# Designing a minibinder against YdeE

The target is the predicted transcriptional regulator YdeE from Gracilibacillus.

Target sequence: MKKVKKDGFTAVGLIVKQDWEGLIREMPVKWDIFKNHVTEIENRKTNVMMDISLKQQHGIYTQFICAETDDHASVPNGMQMQKIPTHHYLHHLHHGSLVGIAETFGEMYQYGKDNGIELENMKIDIGYTIQGNETHHDLYIKITD

Starting binder sequence: MTLAEAVRPIPDEELLGWLAKLLKYIPDEEIRADVAEFIAQGEVSPERREEFIRRLDEIERRR

Structure prediction before any mutation:
């Protein structure tokens, strides 16, 4: 696990704003929609997709299912563009499936506690593929500025 | 709606895949651990499914 500065970037995708029970209902549906339409984003910078936890406040989660783009992104109907600022993060490369990601995030938060690193709720999960055959994810947890 | 209620309409053959996709979004550590253990055991039977649902209900009532 390593502290890194990640430069700001632009992404295009779908927002889901729900309590956690709402995420259970909505996230599988929205991922399916996004995967079926991600190729309509013509200026994607990578061939992998992301799930960004933008905000968690009063039990409401704002998730952003997205792909990184340049600043000139064509925004397909029903999608939106977000600009993610430059921040410092705790970074870890997760080897394995989706089942292990929550445990890995838990280990990252514990690492922060053990090393005096104050971690926030904003998280970035990079590595999703259209076919769901990914074997690793780059995980980032925002460090308090 | 509770996670136990959300699980009930999911067909047995889809349940493990559905749970795996959602596990990262579950904030409660005890519920998350129970779900992860259920996934790791593999095969779903009506008996395993009902016991899993009962455990989820129990955890959620304590909260």
């Amino acid at each position: 696990m390593k502290k890194v500065k990640k430069d700001g970037f632009t992404a295009v995708g779908l927002i889901v704003k729900q309590d956690w029970e709402g995420l259970i209902r909505e996230m599988p549906v929205k991922w399916d929609i996004f995967k079926n339409h991600v190729t309509e984003i013509e200026n994607r910078k990578t061939n992998v997709m992301m799930d960004i936890s933008l905000k968690q406040q009063h039990g409401i989660y704002t998730q952003f299912i997205c792909a990184e783009t340049d600043d000139h992104a064509s925004v397909p109907n029903g999608m939106q563009m977000q600009k993610i600022p430059t921040h410092h993060y705790l970074h870890h490369l997760h080897h394995g499936s989706l089942v292990g990601i929550a445990e890995t995030f838990g280990e990252m938060y514990q690492y922060g506690k053990d090393n005096g690193i104050e971690l926030e709720n904003m998280k970035i999960d990079i590595g999703y593929t259209i076919q769901g055959n990914e074997t690793h994810h780059d995980l980032y947890i925002k460090i308090t500025d | 709606m509770t996670l136990a209620e959300a699980v009930r309409p999911i067909p047995d053959e889809e349940l493990l895949g559905w749970l795996a996709k959602l596990l990262k979004y579950i904030p409660d550590e005890e519920i998350r651990a129970d779900v992860a253990e259920f996934i790791a055991q593999g095969e779903v039977s009506p008996e395993r499914r009902e016991e899993f649902i009962r455990r989820l209900d129990e955890i959620e009532r304590r909260r």

All structures here are predicted, and every verdict on binding is computed from them rather than measured.

## The middle of binder helix 2

Binder A6, on helix 1, only grazes target I24, and binder K21, on helix 2, just reaches target L98. What does A6W/K21Y do to the starting design?

Prediction: This variant is predicted to strengthen binding and becomes the reference, the design that further swaps build on. W6 rests against target I24 and hydrogen-bonds to its backbone. Y21 settles among target M27, W31 and Y128, with hydrogen bonds to W31 and D51. Both rings plausibly fill unused space, so neither gets sole credit.

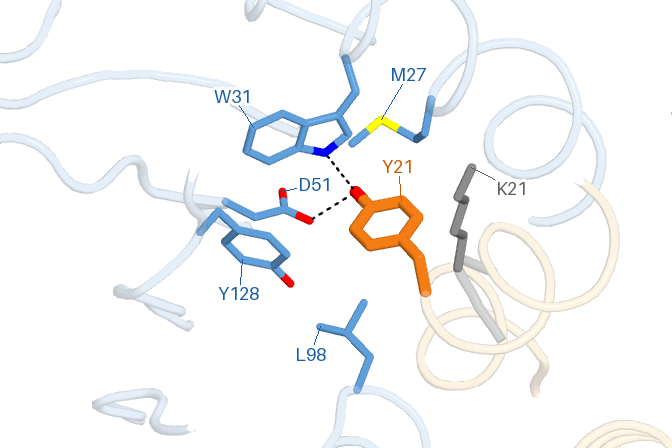
K21Y beside target M27, W31, D51, L98 and Y128, with the old side chain gray, the new one orange and target residues blue. Throughout, dashed lines are the polar contacts of just the one model drawn; the text counts only contacts that most of the models share.

Binder K24 forms salt bridges with target D51 and D125, hydrogen-bonds to Y128 and touches A102. How does K24W fare?

Prediction: It scores far below the reference. The tryptophan trades those polar links for contact with target A102, F105, G106 and Y109. The binder shifts, and its L22 and L23 lose target P28 and V99, respectively. Making room for the ring probably unseats the helix.

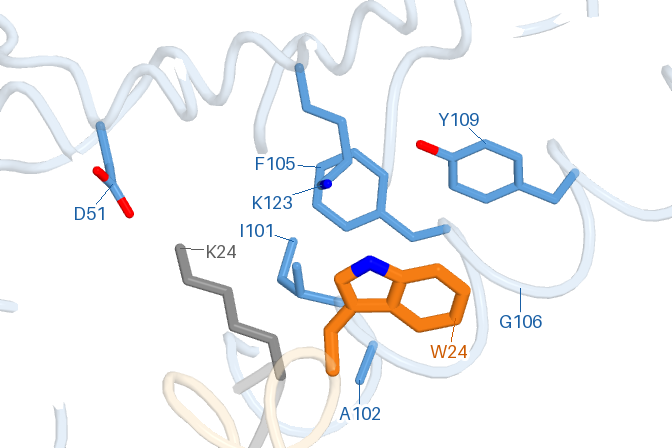
K24W with target D51, A102, F105, G106 and Y109.

Binder Y21 lies against target M27, W31 and Y128, while binder Y25 meets target L23, M27 and Q63. Both hydrogen-bond to target D51. What follows from Y21R/Y25D?

Prediction: The pair is computed to be highly unfavorable, and the binder cannot be placed reliably. Charged groups likely substitute poorly for rings on this largely nonpolar surface, and the aspartate may repel target D51.

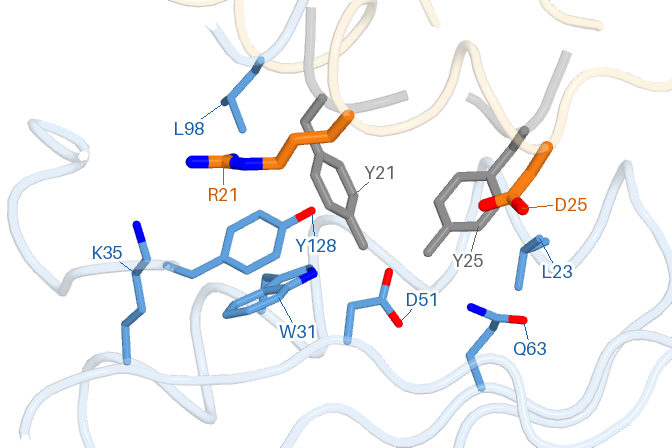
Y21R/Y25D with target L23, W31, D51, Q63 and Y128.

K24M puts a flexible, neutral chain where the binder's lysine pairs with target D51 and D125. Where does it score?

Prediction: Below the reference. M24 lies on target A102 and F105 without the salt bridges, and neighboring binder residues lose their contacts with target P28 and V99. As with tryptophan, a hydrophobic chain here seems to find its own partners at its neighbors' expense.

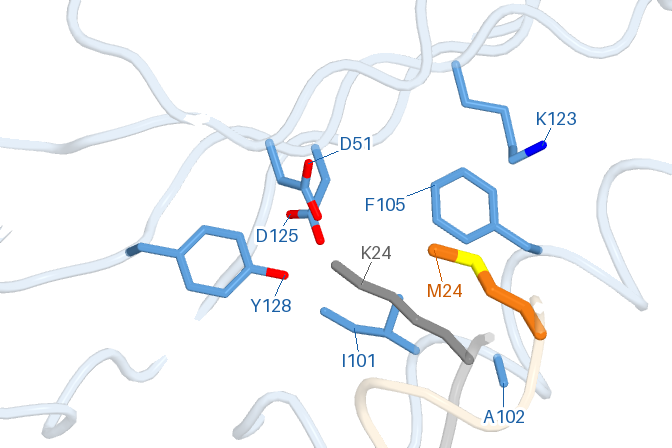
K24M with target D51, A102, F105, D125 and Y128.

Binder M1 brushes target E21, and binder Y21 hydrogen-bonds to target W31 and D51. What is the effect of M1K/Y21E?

Prediction: It is predicted to weaken binding greatly, with no dependable model of the complex. The likelier cause is Y21E, which removes a ring and could put an acid beside target D51, though M1K may contribute.

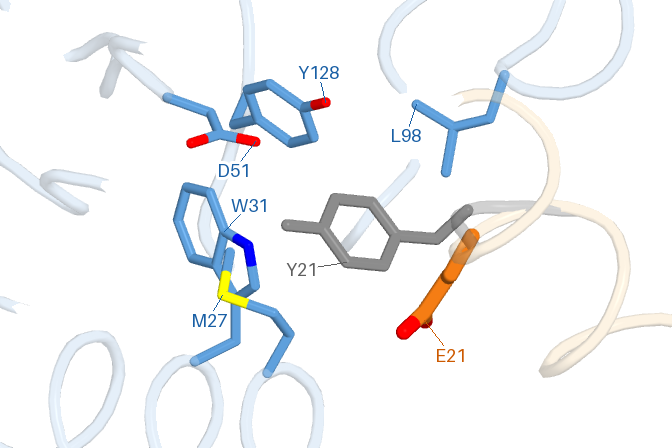
Y21E with target M27, W31, D51 and Y128.

Binder I10 sits in a loop with no lasting target contact, whereas K24 reaches target D51, D125, Y128 and A102. How does I10M/K24P compare?

Prediction: This variant scores below the reference. M10 finds no partner, and P24 keeps only target A102. The binder shifts, bringing its A20 onto target L98 but giving up contacts with target P28 and V99. Proline, which lacks a backbone NH, may distort helix 2.

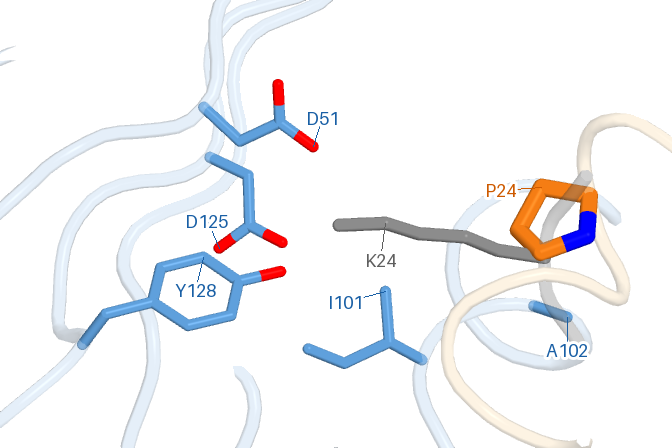
K24P with target D51, A102, D125 and Y128.

Binder A20 touches target V99, and Y21 fills the space by target M27 and W31. What if A20Y/Y21V moves the tyrosine one position earlier?

Prediction: The move is computed to be strongly unfavorable, leaving no trustworthy binding arrangement. Valine probably cannot fill the vacated space, and a ring at position 20 would point from the helix in another direction.

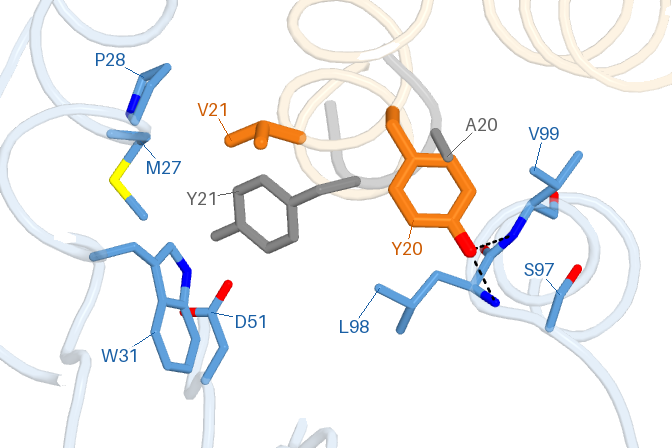
A20Y/Y21V with target M27, W31, D51, L98 and V99.

Binder Y21 and K24 both engage target D51 and Y128. What does Y21K/K24A do?

Prediction: It scores far below the reference, and the binder's placement is uncertain. Lysine at 21 reverses a swap from the first variant, so losing the ring is a plausible cause, although the alanine's share cannot be separated.

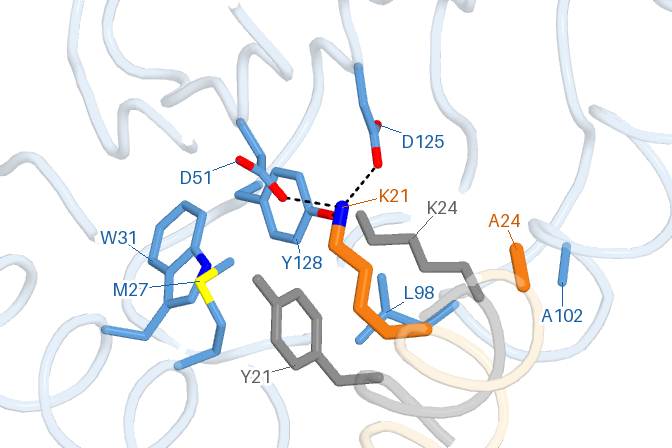
Y21K/K24A with target M27, W31, D51, D125 and Y128.

## Along helix 2 and the flanking target surface

Binder L23 makes a nonpolar contact with target V99. How does the charged swap L23K fare?

Prediction: It is predicted to strengthen binding and joins the reference. K23 still leans on target V99, now hydrogen-bonds to its backbone and forms a salt bridge with target E103. Lysine seems to suit this spot because its carbon chain does leucine's job while its amine reaches polar partners.

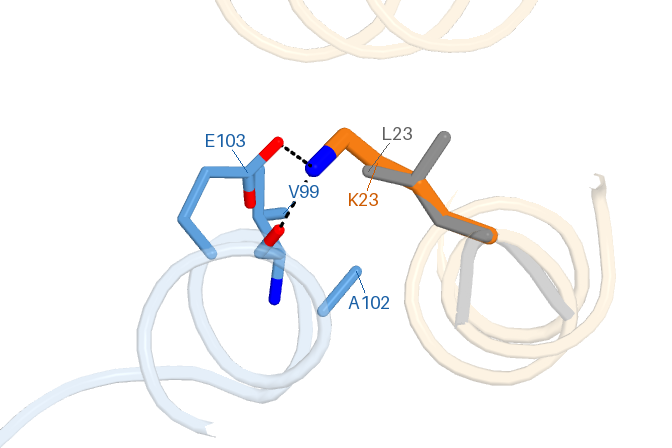
L23K with target V99, A102 and E103.

Neither binder P9, in helix 1, nor G17, in helix 2, touches the target consistently. What comes of P9E/G17Y?

Prediction: The variant scores above the reference, and both swaps are kept. Y17 lies against target L98, G132 and E134 and hydrogen-bonds to E134, while binder E9 has no regular partner. The contacts suggest that the tyrosine helps by widening the interface, but it is not tested alone.

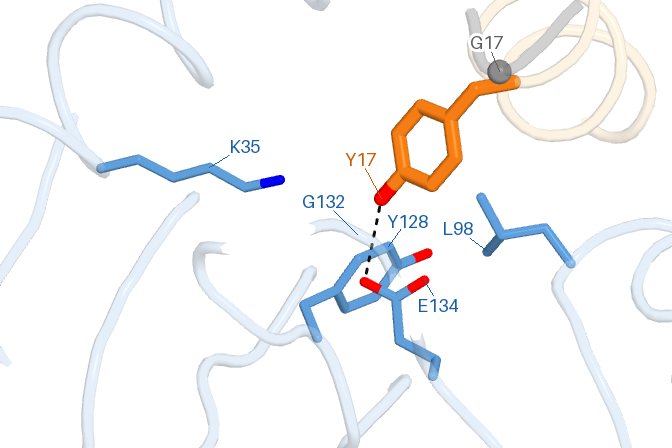
G17Y with target L98, G132 and E134.

Binder E14, early in helix 2, has no stable contact, and K24 still holds its salt bridges to target D51 and D125. What is the result of E14R/K24G?

Prediction: The combination is computed to be favorable and becomes the reference. R14 forms a salt bridge with target D32, while G24 only skims target A102. Binder E9 now pairs with target R25, and binder Y25 reaches target W20. The salt bridges at 24 are therefore dispensable in this setting. Glycine may let the helix settle, or arginine may outweigh a loss.

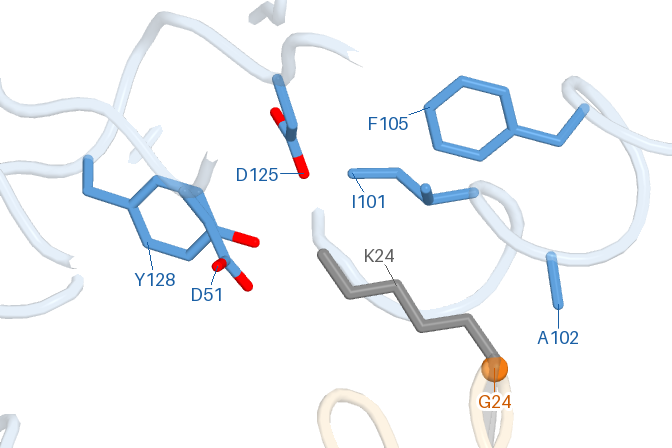
K24G with target D51, A102, D125 and Y128.

## Binder position 25 and the surrounding helices

Binder L3, on helix 1, rests on target W20 and I24, and binder I39, on helix 3, on target V99. How does L3R/I39K perform?

Prediction: It is predicted to weaken binding sharply, and no reliable complex emerges. Both swaps put charges at nonpolar contacts, which probably removes support on either side of helix 2.

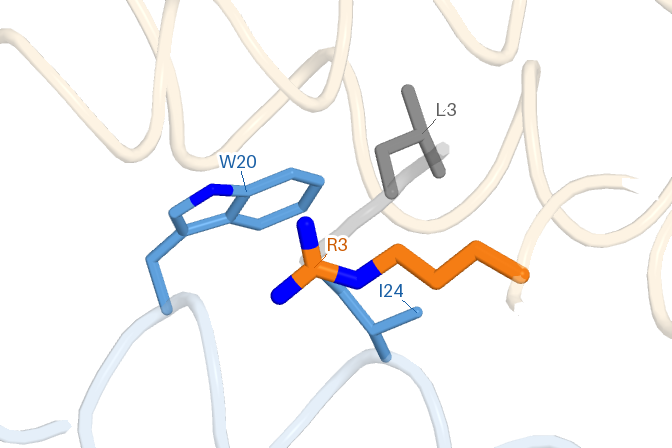
L3R with target W20 and I24, the variant superimposed on the earlier design's pose.

Binder Y25 touches target W20, L23, Y61 and Q63 and hydrogen-bonds to D51 and Q63. Binder V35, in helix 3, has no regular target partner. What does Y25F/V35T do?

Prediction: It scores far below the reference. The binder shifts, F25 retains only target L23, and binder M1 and E9 lose their contacts with target R25. The missing hydroxyl or a disturbance of the binder's fold by threonine could be responsible, and this pair cannot distinguish them.

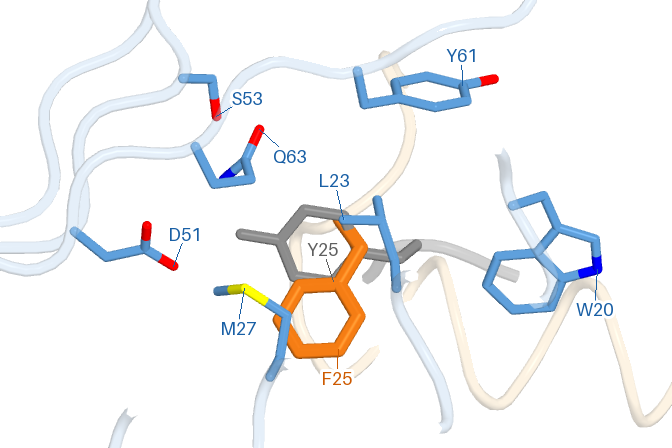
Y25F with target W20, L23, D51, Y61 and Q63.

Binder S45, in a loop, and R48, in helix 4, both lie away from the target. Does S45T/R48V matter?

Prediction: It is computed to be very unfavorable. Neither new residue engages the target, yet the binder shifts, losing its salt bridge to target R25 and its hydrogen bond to the backbone of target V99. Contacts at the swapped sites do not explain this, though an effect on the fold is possible.

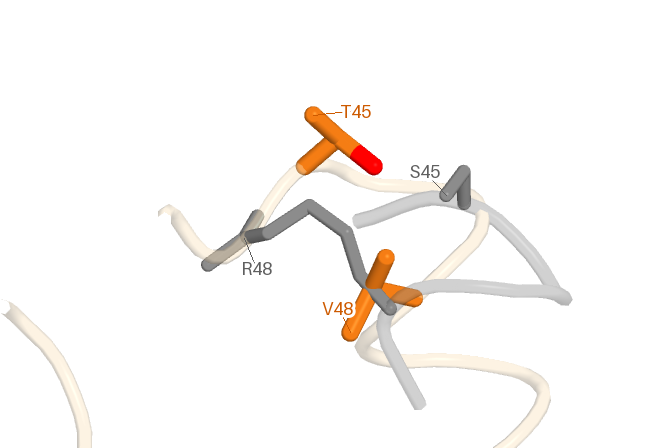
S45T/R48V, with the old binder superimposed on the new pose and no target residue near enough to draw.

Binder Y25 sits among target W20, L23, Y61 and Q63, and binder P27, in the following loop, also touches W20. Where does Y25R/P27E score?

Prediction: It falls below the reference. R25 keeps target L23 and forms a salt bridge with D51, while E27 keeps target W20 and hydrogen-bonds to Y61. However, binder M1 and W6 lose their packing against target I24. The new polar links apparently do not repay the loss of the ring.

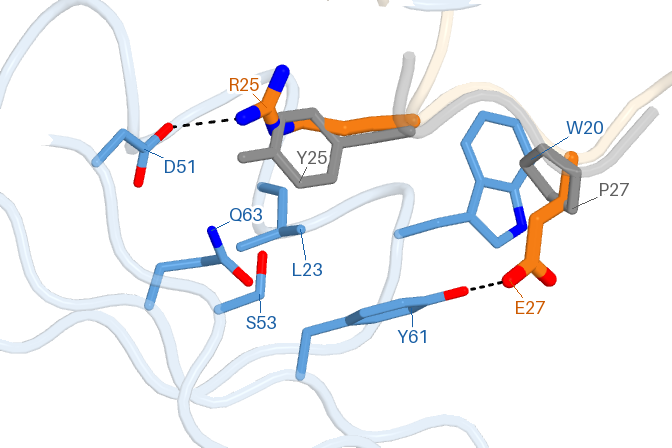
Y25R/P27E with target W20, L23, D51, Y61 and Q63.

Binder A20 lies against target L98 and V99, and Y25 spans target W20, L23, Y61 and Q63. What happens with A20M/Y25L?

Prediction: Binding is predicted to weaken greatly. M20 keeps alanine's partners, but L25 makes only glancing contact with target W20, L23 and M27, and binder I39 leaves target V99. Leucine may be too short to replace the ring, and methionine may crowd its neighbors.

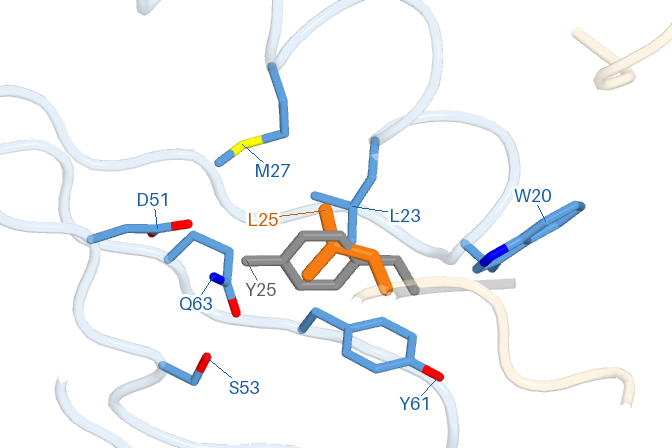
Y25L with target W20, L23, M27, Y61 and Q63.

Binder Y25 hydrogen-bonds to target D51 and Q63. What does Y25F do on its own?

Prediction: It scores about level with the reference, which keeps Y25. F25 loses those bonds but still contacts target W20, L23, Y61 and Q63, and its backbone still hydrogen-bonds to Y61. The ring thus seems to matter more than the hydroxyl. This points to V35T, alone or in combination, as the trouble in Y25F/V35T.

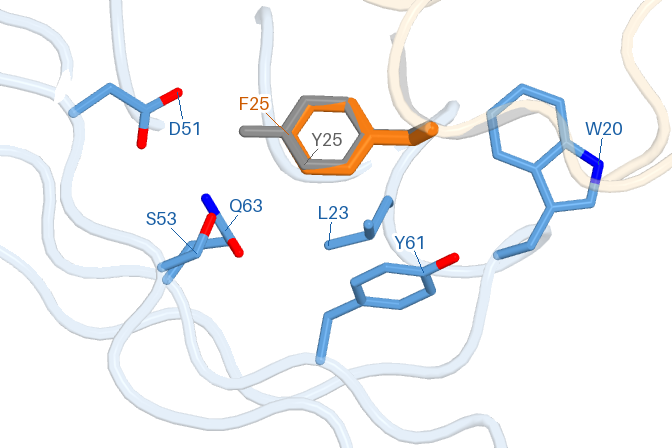
Y25F with target W20, L23, D51, S53, Y61 and Q63.

Binder E13, in helix 2, has no consistent contact, while Y25 lies against target W20, L23, Y61 and Q63. How does E13D/Y25F compare?

Prediction: It is computed to be roughly neutral, and the reference stands. D13 finds no partner, and F25 keeps target L23, Y61 and Q63. As with Y25F alone, binder E9 loses target R25 and binder E60 nears the like-charged target E21, at little apparent net cost.

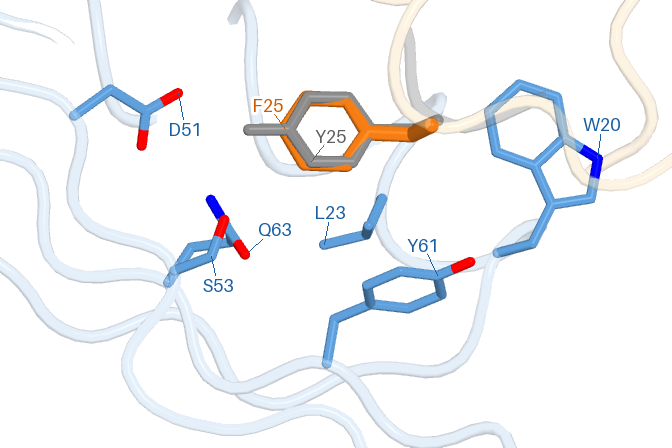
Y25F, from E13D/Y25F, with target W20, L23, D51, Y61 and Q63.

## The whole interface

The best design carries A6W/P9E/E14R/G17Y/K21Y/L23K/K24G. It scores far above the start, and its interface is predicted with confidence.

Final binder sequence: MTLAEWVREIPDERLLYWLAYLKGYIPDEEIRADVAEFIAQGEVSPERREEFIRRLDEIERRR

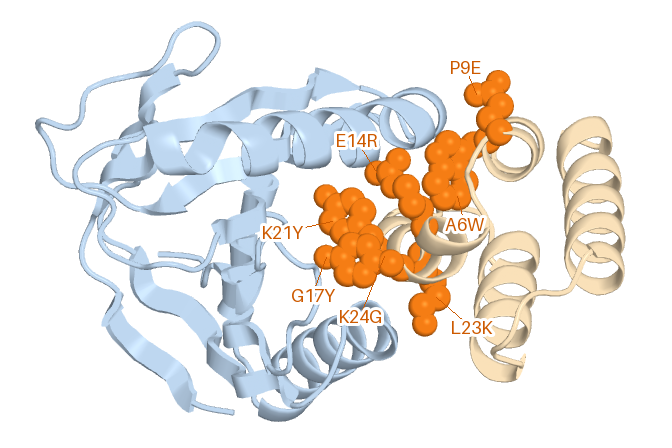
The final complex, with the target pale blue, the binder pale orange and side chains that differ from the start as orange spheres.

The predictions favor a row of aromatic residues along binder helix 2. Position 21 suits tyrosine, which meets target M27, W31, D51 and Y128, and every variant that replaces it scores far lower. Position 25 takes tyrosine or phenylalanine against target W20, L23, Y61 and Q63. Binder W18 covers target P28 and W31, and Y17 extends the surface to target E134.

Around this core, the models favor nonpolar residues at binder positions 3, 6 and 39, facing target W20, I24 and V99. Charges fit where they have a partner: binder K23 with target E103 and, less directly tested, binder R14 with target D32.

Position 24 accepts lysine, or glycine alongside R14, while tryptophan, methionine and proline variants are predicted to weaken binding. The predictions also argue against charged or aliphatic replacements at 21 and 25, and against charging 3 and 39 together. They favor leaving binder V35, S45 and R48 alone, since swaps outside the interface can still alter how the binder sits.